The target is the A-kinase anchor protein 7-like phosphoesterase domain-containing protein from Armillaria.

Target sequence: MPPSTDSTLLAGPQRVHLTLGVMNLTPESLPTALDLLHRLPTLLPLTAAPPTITLNTLDVLKRESRRRAHVLWVGPSQPEPLFSQINQIFRDEGFITDARPLKLHMALMNSTYRRPRTKRPQPFEYDAILRQAGVLECFGVQESEYVELPMAVSMGSYEAPRIHLCKMGSWGKDGAYVSCGSAPLSKESV

Starting binder: MEEYRDMSLQERYIATLAAIAKALGMTLDEYAAEMMANDFADYGVPDDEHNYFLDLEFGRNPDAR

Computed backbone of the complex, before any changes:
Amino acid sequence: MPPSTDSTLLAGPQRVHLTLGVMNLTPESLPTALDLLHRLPTLLPLTAAPPTITLNTLDVLKRESRRRAHVLWVGPSQPEPLFSQINQIFRDEGFITDARPLKLHMALMNSTYRRPRTKRPQPFEYDAILRQAGVLECFGVQESEYVELPMAVSMGSYEAPRIHLCKMGSWGKDGAYVSCGSAPLSKESV
Amino acid sequence: MEEYRDMSLQERYIATLAAIAKALGMTLDEYAAEMMANDFADYGVPDDEHNYFLDLEFGRNPDAR
Repeated sequence: MPPSTDSTLLAGPQRVHLTLGVMNLTPESLPTALDLLHRLPTLLPLTAAPPTITLNTLDVLKRESRRRAHVLWVGPSQPEPLFSQINQIFRDEGFITDARPLKLHMALMNSTYRRPRTKRPQPFEYDAILRQAGVLECFGVQESEYVELPMAVSMGSYEAPRIHLCKMGSWGKDGAYVSCGSAPLSKESV
Repeated sequence: MEEYRDMSLQERYIATLAAIAKALGMTLDEYAAEMMANDFADYGVPDDEHNYFLDLEFGRNPDAR
């Protein structure tokens, strides 16, 4: 787990992430994955404008009932194709091995490995949480709009100018994940 | 609602987590330790120290004024 630091670092602003894929890399394969990362701009149909993420869907994953689930997330309902193309490139090279399609999401609650009290992860009562005063305002919707998930929300649109290969479980400067390397997602003048 | 429009994604993320934590009667740190401790466990990889992920770096909110 993270080192003993300022409490805001456990959930600090630098911990936000939207993952395009996860991979297990040996000391031998890490340089090869980084080489692929650095070649991405030549492999993708980039333009001068970076891609964007519009956070317009609130939903759950690993639902156990209409009111209980393991993951609460926001994400794009119609993500730009570029993101799936990146995932596919790393999948084609054997780095990403999960058979499930990319689902681009920003997790807000994840009970899969809740600590310290459970031998098995327990789902959370997401429906009750969403009905608490003030919660749905964070998603840009009125409390009266909520019936069930998934639902449309308004959490903004954001440019994604770069992609990083980050070490899972890492804690770098200001609480950010440690980036092993990065590549631009737009064409830049030389 | 309008003040959220001017936030970066990082700021909005934390504001959202803080609101959820408050609704649960928890500090943000307690919430993170309990509800966000392992976001990566279900990606079809071994649970070891050799996992990496592709992550997007976010720029400015183009709708901010």

All structures here are predicted, and every binding outcome is computed from them rather than measured.

## F40Y+Y43E

The binder's F40 packs against the target's H17, M168 and Y177, and Y43 against its V22. How does F40Y+Y43E compare in predicted affinity with the baseline, for now the starting design?

It falls short. Y40 only grazes the target's W171, and E43 has no steady partner. Lost aromatic packing probably explains this, though the two changes cannot be separated.

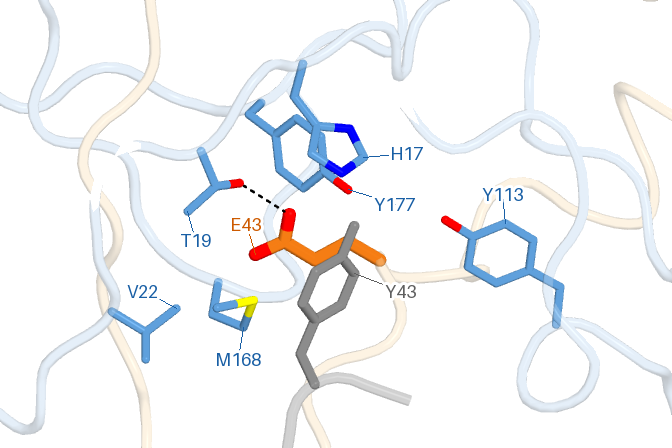
Y43E near the target's T19 and V22, with the old binder overlaid on the new pose (old side chain gray, new orange, target residues blue). The close-ups each come from a single predicted structure, whose polar contacts are dashed; a bond that most other predictions lack is treated as absent in the text.

## D48Q+G59H

D48 hydrogen-bonds to the target's N24, and G59 pairs backbones with its E159. Is the binder predicted to bind better with D48Q+G59H?

No, about the same. Q48 loses its bond, while H59 keeps the pairing and reaches the target's P161. The effects may be small or may cancel.

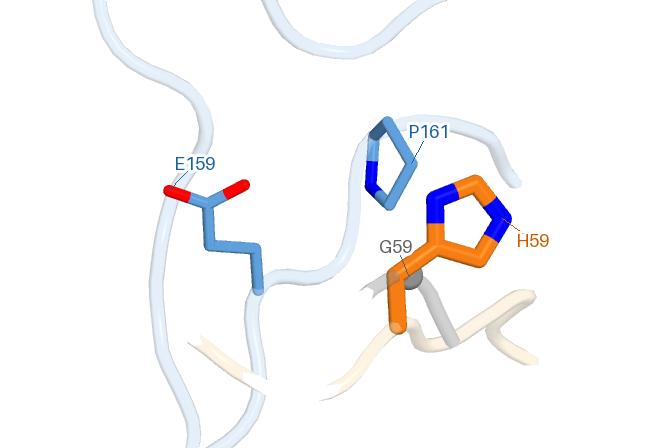
G59H beside the target's E159 and P161.

## H50N+P62L

H50 pairs backbones with the target's L25, and P62 rests on its E159. Would H50N+P62L strengthen the modelled grip?

Yes, and this variant becomes the baseline. N50 keeps the pairing. L62 packs against the target's T52, S157 and E159 and forms backbone hydrogen bonding with S157. Leucine offers the backbone NH that proline lacks, a plausible contribution, though neither change is tested alone.

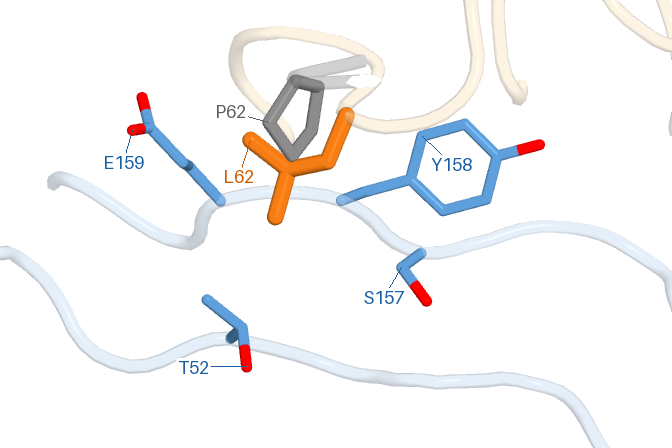
P62L among the target's T52, S157 and E159.

## I20P+F40L

I20, in the first helix, touches the target's M109, and F40 lies against its H17, M168 and Y177. Is predicted binding lower or higher after I20P+F40L?

Much lower. P20 shifts to the target's I129 and V135, and L40 retains only M168. Proline likely strains the helix, while leucine covers less surface than the ring.

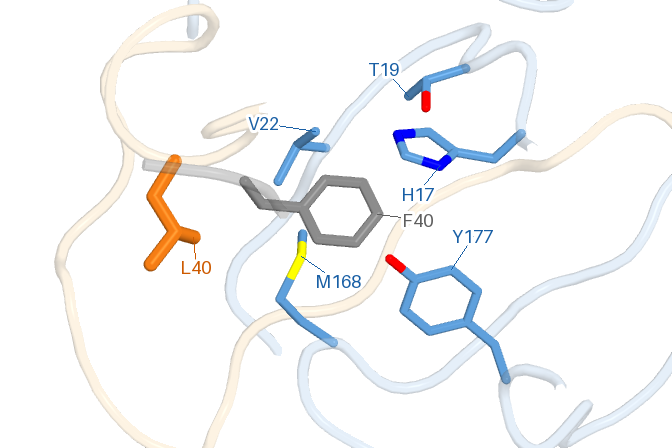
F40L near the target's H17, M168 and Y177.

## E34D+D55E

E34 brushes the target's Y113, R114 and R115. Strand residue D55 packs on the target's H17 and bonds to the backbones of L18 and H164. In what direction, if any, would E34D+D55E move predicted binding?

It stays put. D34 still skims the target's R114, and E55 keeps its contacts while adding packing on L18. Preserving charge and strand pairing apparently suffices.

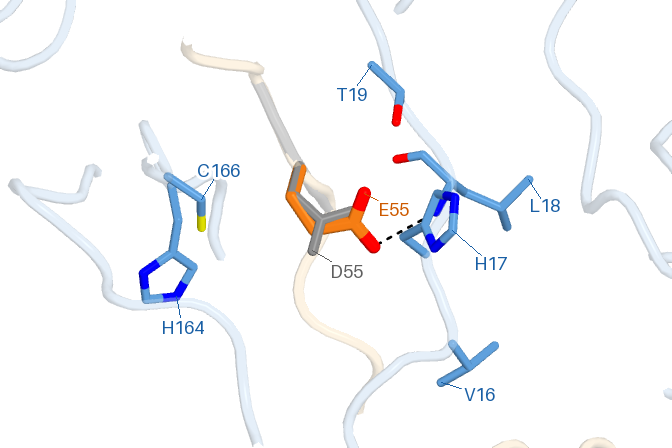
D55E beside the target's H17, L18 and H164.

## L9N+L24R

In the first helix, L9 contacts the target's L55, M106 and Y158, and L24 its I129. How does L9N+L24R compare with the baseline?

Its predicted affinity is lower. N9 keeps only the target's Y158, while R24 lies against M109 and I129. Polar side chains probably suit these greasy surfaces poorly.

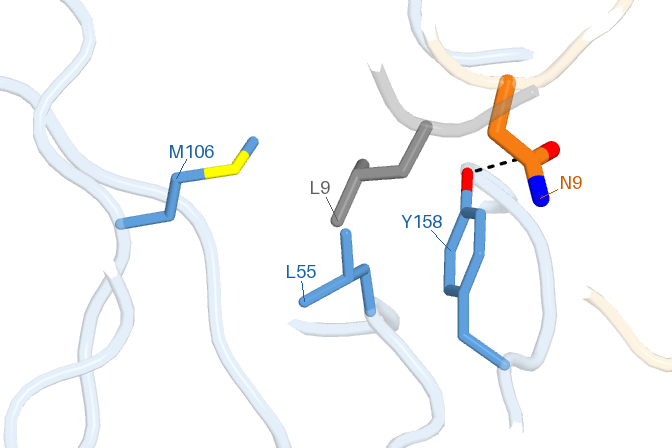
L9N near the target's L55, M106 and Y158.

## R12F+N50D

R12 hydrogen-bonds to the target's backbone at C138 and S154 and packs on M155. N50 pairs with the target's L25. Does R12F+N50D improve computed binding?

No, it is far worse. F12 keeps the packing, but its ring cannot donate hydrogen bonds. That loss is the likelier cause, since D50 keeps its pairing and gains a salt bridge to the target's K167.

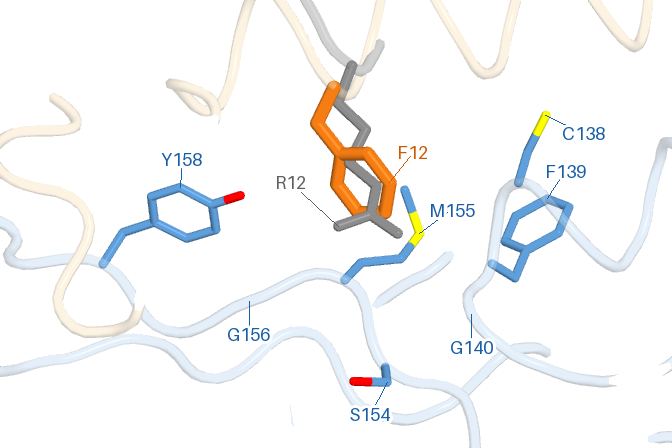
R12F near the target's C138, S154 and M155.

## R12K+D29S

The baseline's R12 bonds to the target's C138 and S154, while D29 hardly reaches the target's L9. Would R12K+D29S tighten the predicted grip?

No, it stays roughly where it was. K12 hydrogen-bonds to the target's M155 backbone and Y158, and S29 remains peripheral. Position 12 seems to need a long, positive donor, not arginine specifically.

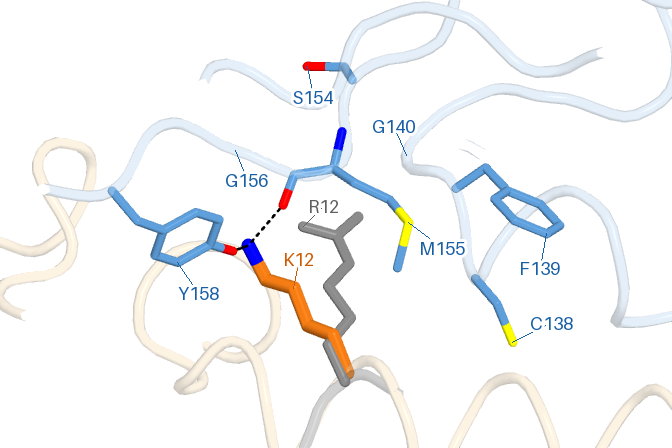
R12K beside the target's M155 and Y158.

## L24M+Y31I

L24 packs on the target's I129, and Y31, in the second helix, hydrogen-bonds to its L108 backbone. Is modelled binding lower or higher after L24M+Y31I?

Lower. M24 trades the target's I129 for M109, and I31 makes no lasting contact. Losing the tyrosine's reach and hydroxyl may be the main cost.

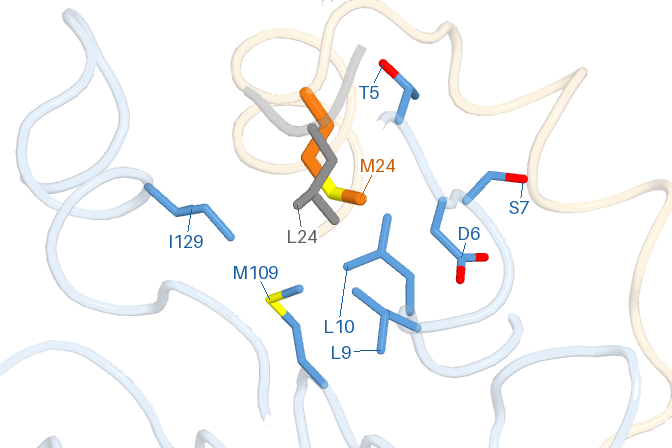
L24M near the target's M109 and I129.

## A19E+M36Q

A19 touches the target's V135, and M36 its T8, R15 and W171. Which way, if any, would A19E+M36Q move predicted binding?

Upward, so both changes join the baseline. E19 packs on the target's C138, while Q36 hydrogen-bonds to R15 and stays against W171. An amide plausibly suits arginine better than methionine does, but either change could be responsible.

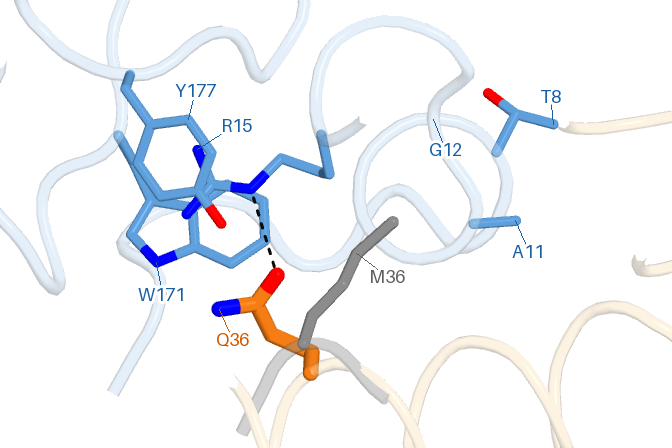
M36Q beside the target's R15 and W171.

## Y31D+L56V

Y31 bonds to the target's L108 backbone, and L56 nestles among its L20, I53, F83, L104 and A160. How does Y31D+L56V compare in predicted affinity?

It trails the baseline. D31 loses contact, and V56 gives up the target's I53 and L104 while packing on L18. Both replacements are probably too short.

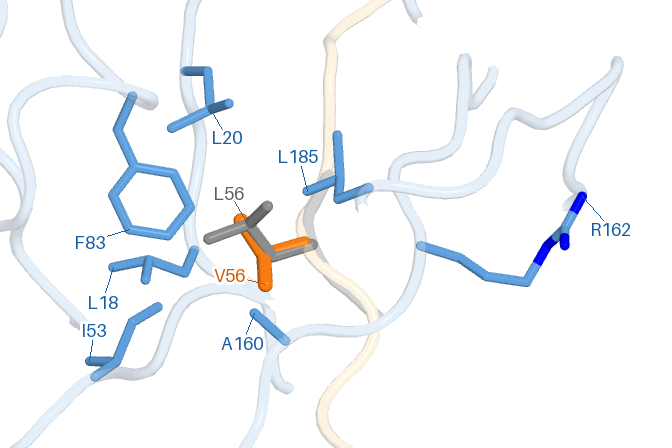
L56V among the target's L20, I53 and F83.

## A32S+E34A

A32 has no steady partner, while E34 in this baseline forms a salt bridge with the target's R114. Is binding predicted to be better with A32S+E34A?

No, worse. S32 stays unengaged, and A34 merely packs on the target's Y113. The lost bridge is a likely cause, though serine may also weaken the helix.

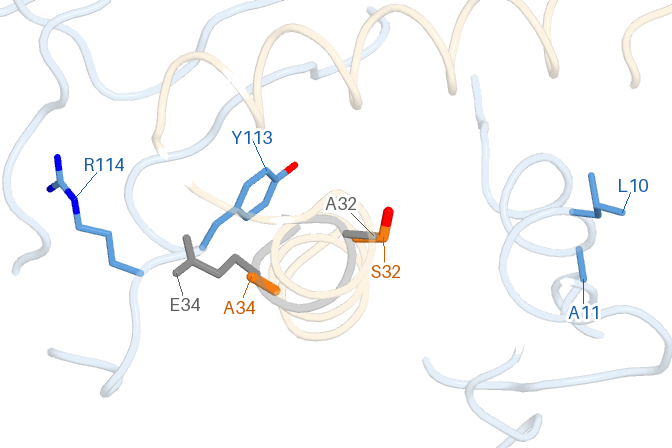
E34A and A32S, with the target's Y113 and R114.

## M7P+E19R

M7 grazes the target's Y158, and E19 rests on its C138. Would M7P+E19R strengthen the computed grip?

No, it weakens it. P7 loses touch, while R19 adds packing on the target's G134 and V135 and a bond to G134's backbone. Those gains do not explain the drop. Proline may disturb the nearby binder residues Y4 and R12, which both lose contacts with the target's C138.

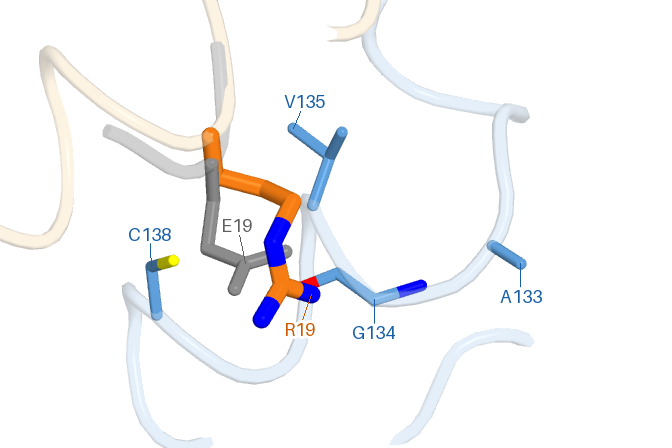
E19R near the target's G134, V135 and C138.

## Y4F+D29E

Y4 lies on the target's E137 and C138, and D29 skims its T8. Is predicted binding lower or higher after Y4F+D29E?

Neither; it is essentially the same. F4 keeps the target's C138, and E29 just brushes L10. The tyrosine hydroxyl appears dispensable.

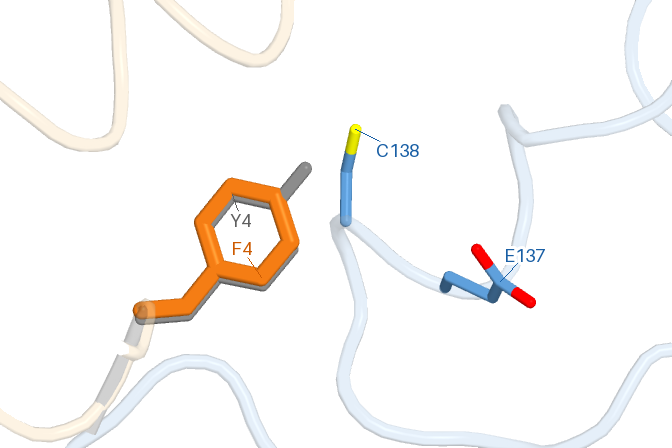
Y4F beside the target's E137 and C138.

## L17W+A41L

L17, in the first helix, packs on the target's L108, and loop residue A41 grazes its K62, N110 and T112. Where would L17W+A41L move modelled binding?

Sharply downward. W17 touches the target's G12 and bonds to the L108 backbone, while L41 has no stable contact. The binder's Q36 and L56 also lose contacts, suggesting that the added bulk disturbs the wider fit.

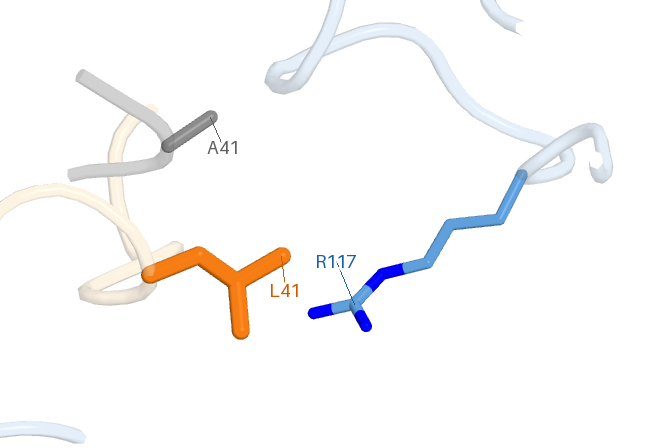
A41L with the target's R117, the old binder overlaid on the new pose.

## A23V+N38D

A23 touches the target's I129 and Q132. N38 hydrogen-bonds with the target's N110 and Y113 backbone and packs on S111. How does A23V+N38D measure up to the baseline?

It is predicted to fall short. V23 keeps the same partners, but D38 only brushes the target's Y113. Aspartate's side chain cannot donate hydrogen bonds as asparagine's does, which likely undoes this network.

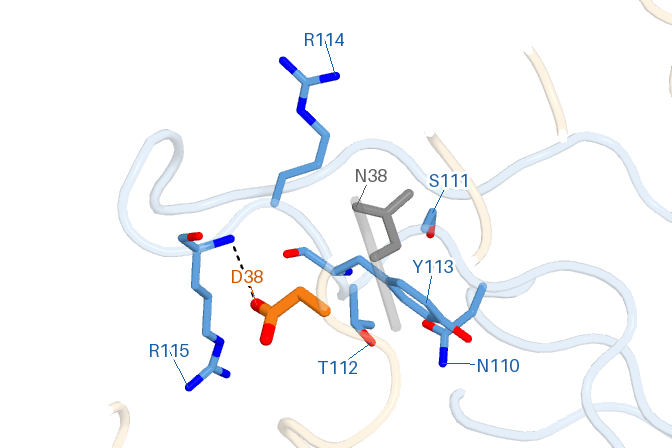
N38D near the target's N110, S111 and Y113.

## D29E+Y43E

D29 skims the target's T8. Y43 packs on the target's T19, V22 and H105 and bonds through its backbone to R100. Does D29E+Y43E give better predicted binding?

No, about the same. E29 stays marginal, and E43 keeps the target's V22 and R100. This hints that F40Y drove the first variant's loss, although the baselines differ.

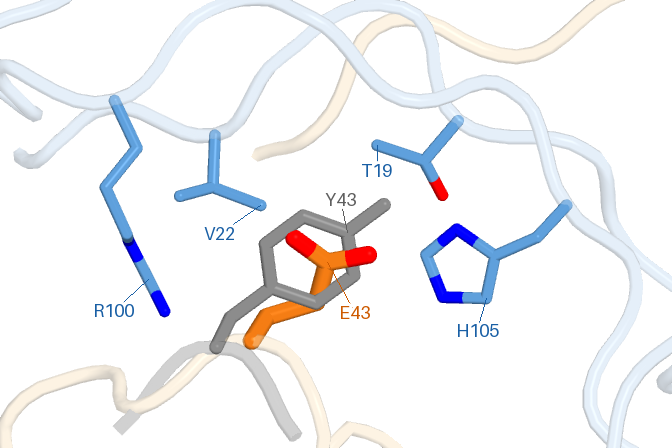
Y43E near the target's V22, R100 and H105.

## What does this target want?

The best design carries A19E+M36Q+H50N+P62L and is predicted to bind far better than the start, with a confidently modelled interface.

Final binder: MEEYRDMSLQERYIATLAEIAKALGMTLDEYAAEMQANDFADYGVPDDENNYFLDLEFGRNLDAR

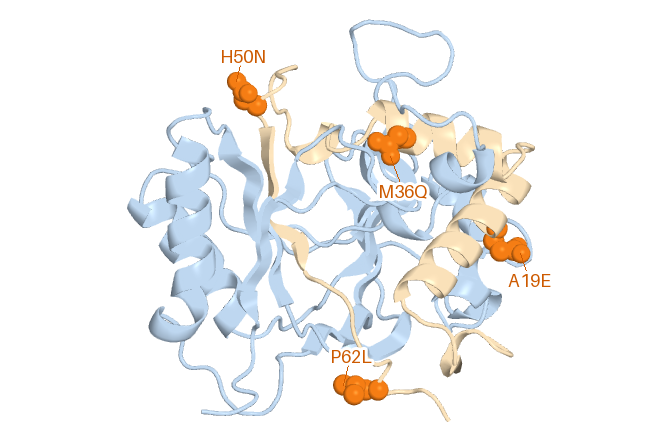
The final complex, with the target pale blue, the binder pale orange and the changed side chains as orange spheres.

The predictions favor a binder strand paired with the target's backbone around L18–M23 and R162–M168, with Y52, F53, L54 and L56 providing hydrophobic packing. Binder positions 52–54 are never varied, so their role rests on contacts alone. The favored helices keep leucines at 9, 17 and 24 and isoleucine at 20, facing the target's M106, L108, M109 and I129. In the binder's loops, phenylalanine is preferred at 40, and leucine at 62 comes with N50.

For polar contacts, the predictions favor arginine or lysine at binder position 12, tyrosine at 31, an acid at 34, asparagine at 38, and glutamine at 36 together with E19. Positions 4, 29, 43, 48, 55 and 59 tolerate the replacements tried, at least in some pairings.

Because changes come in pairs, individual credit remains uncertain. Still, the models argue against proline in or just before the first helix, extra bulk at 17 and 41, shortened hydrophobic anchors, and removing donors that reach the target's backbone.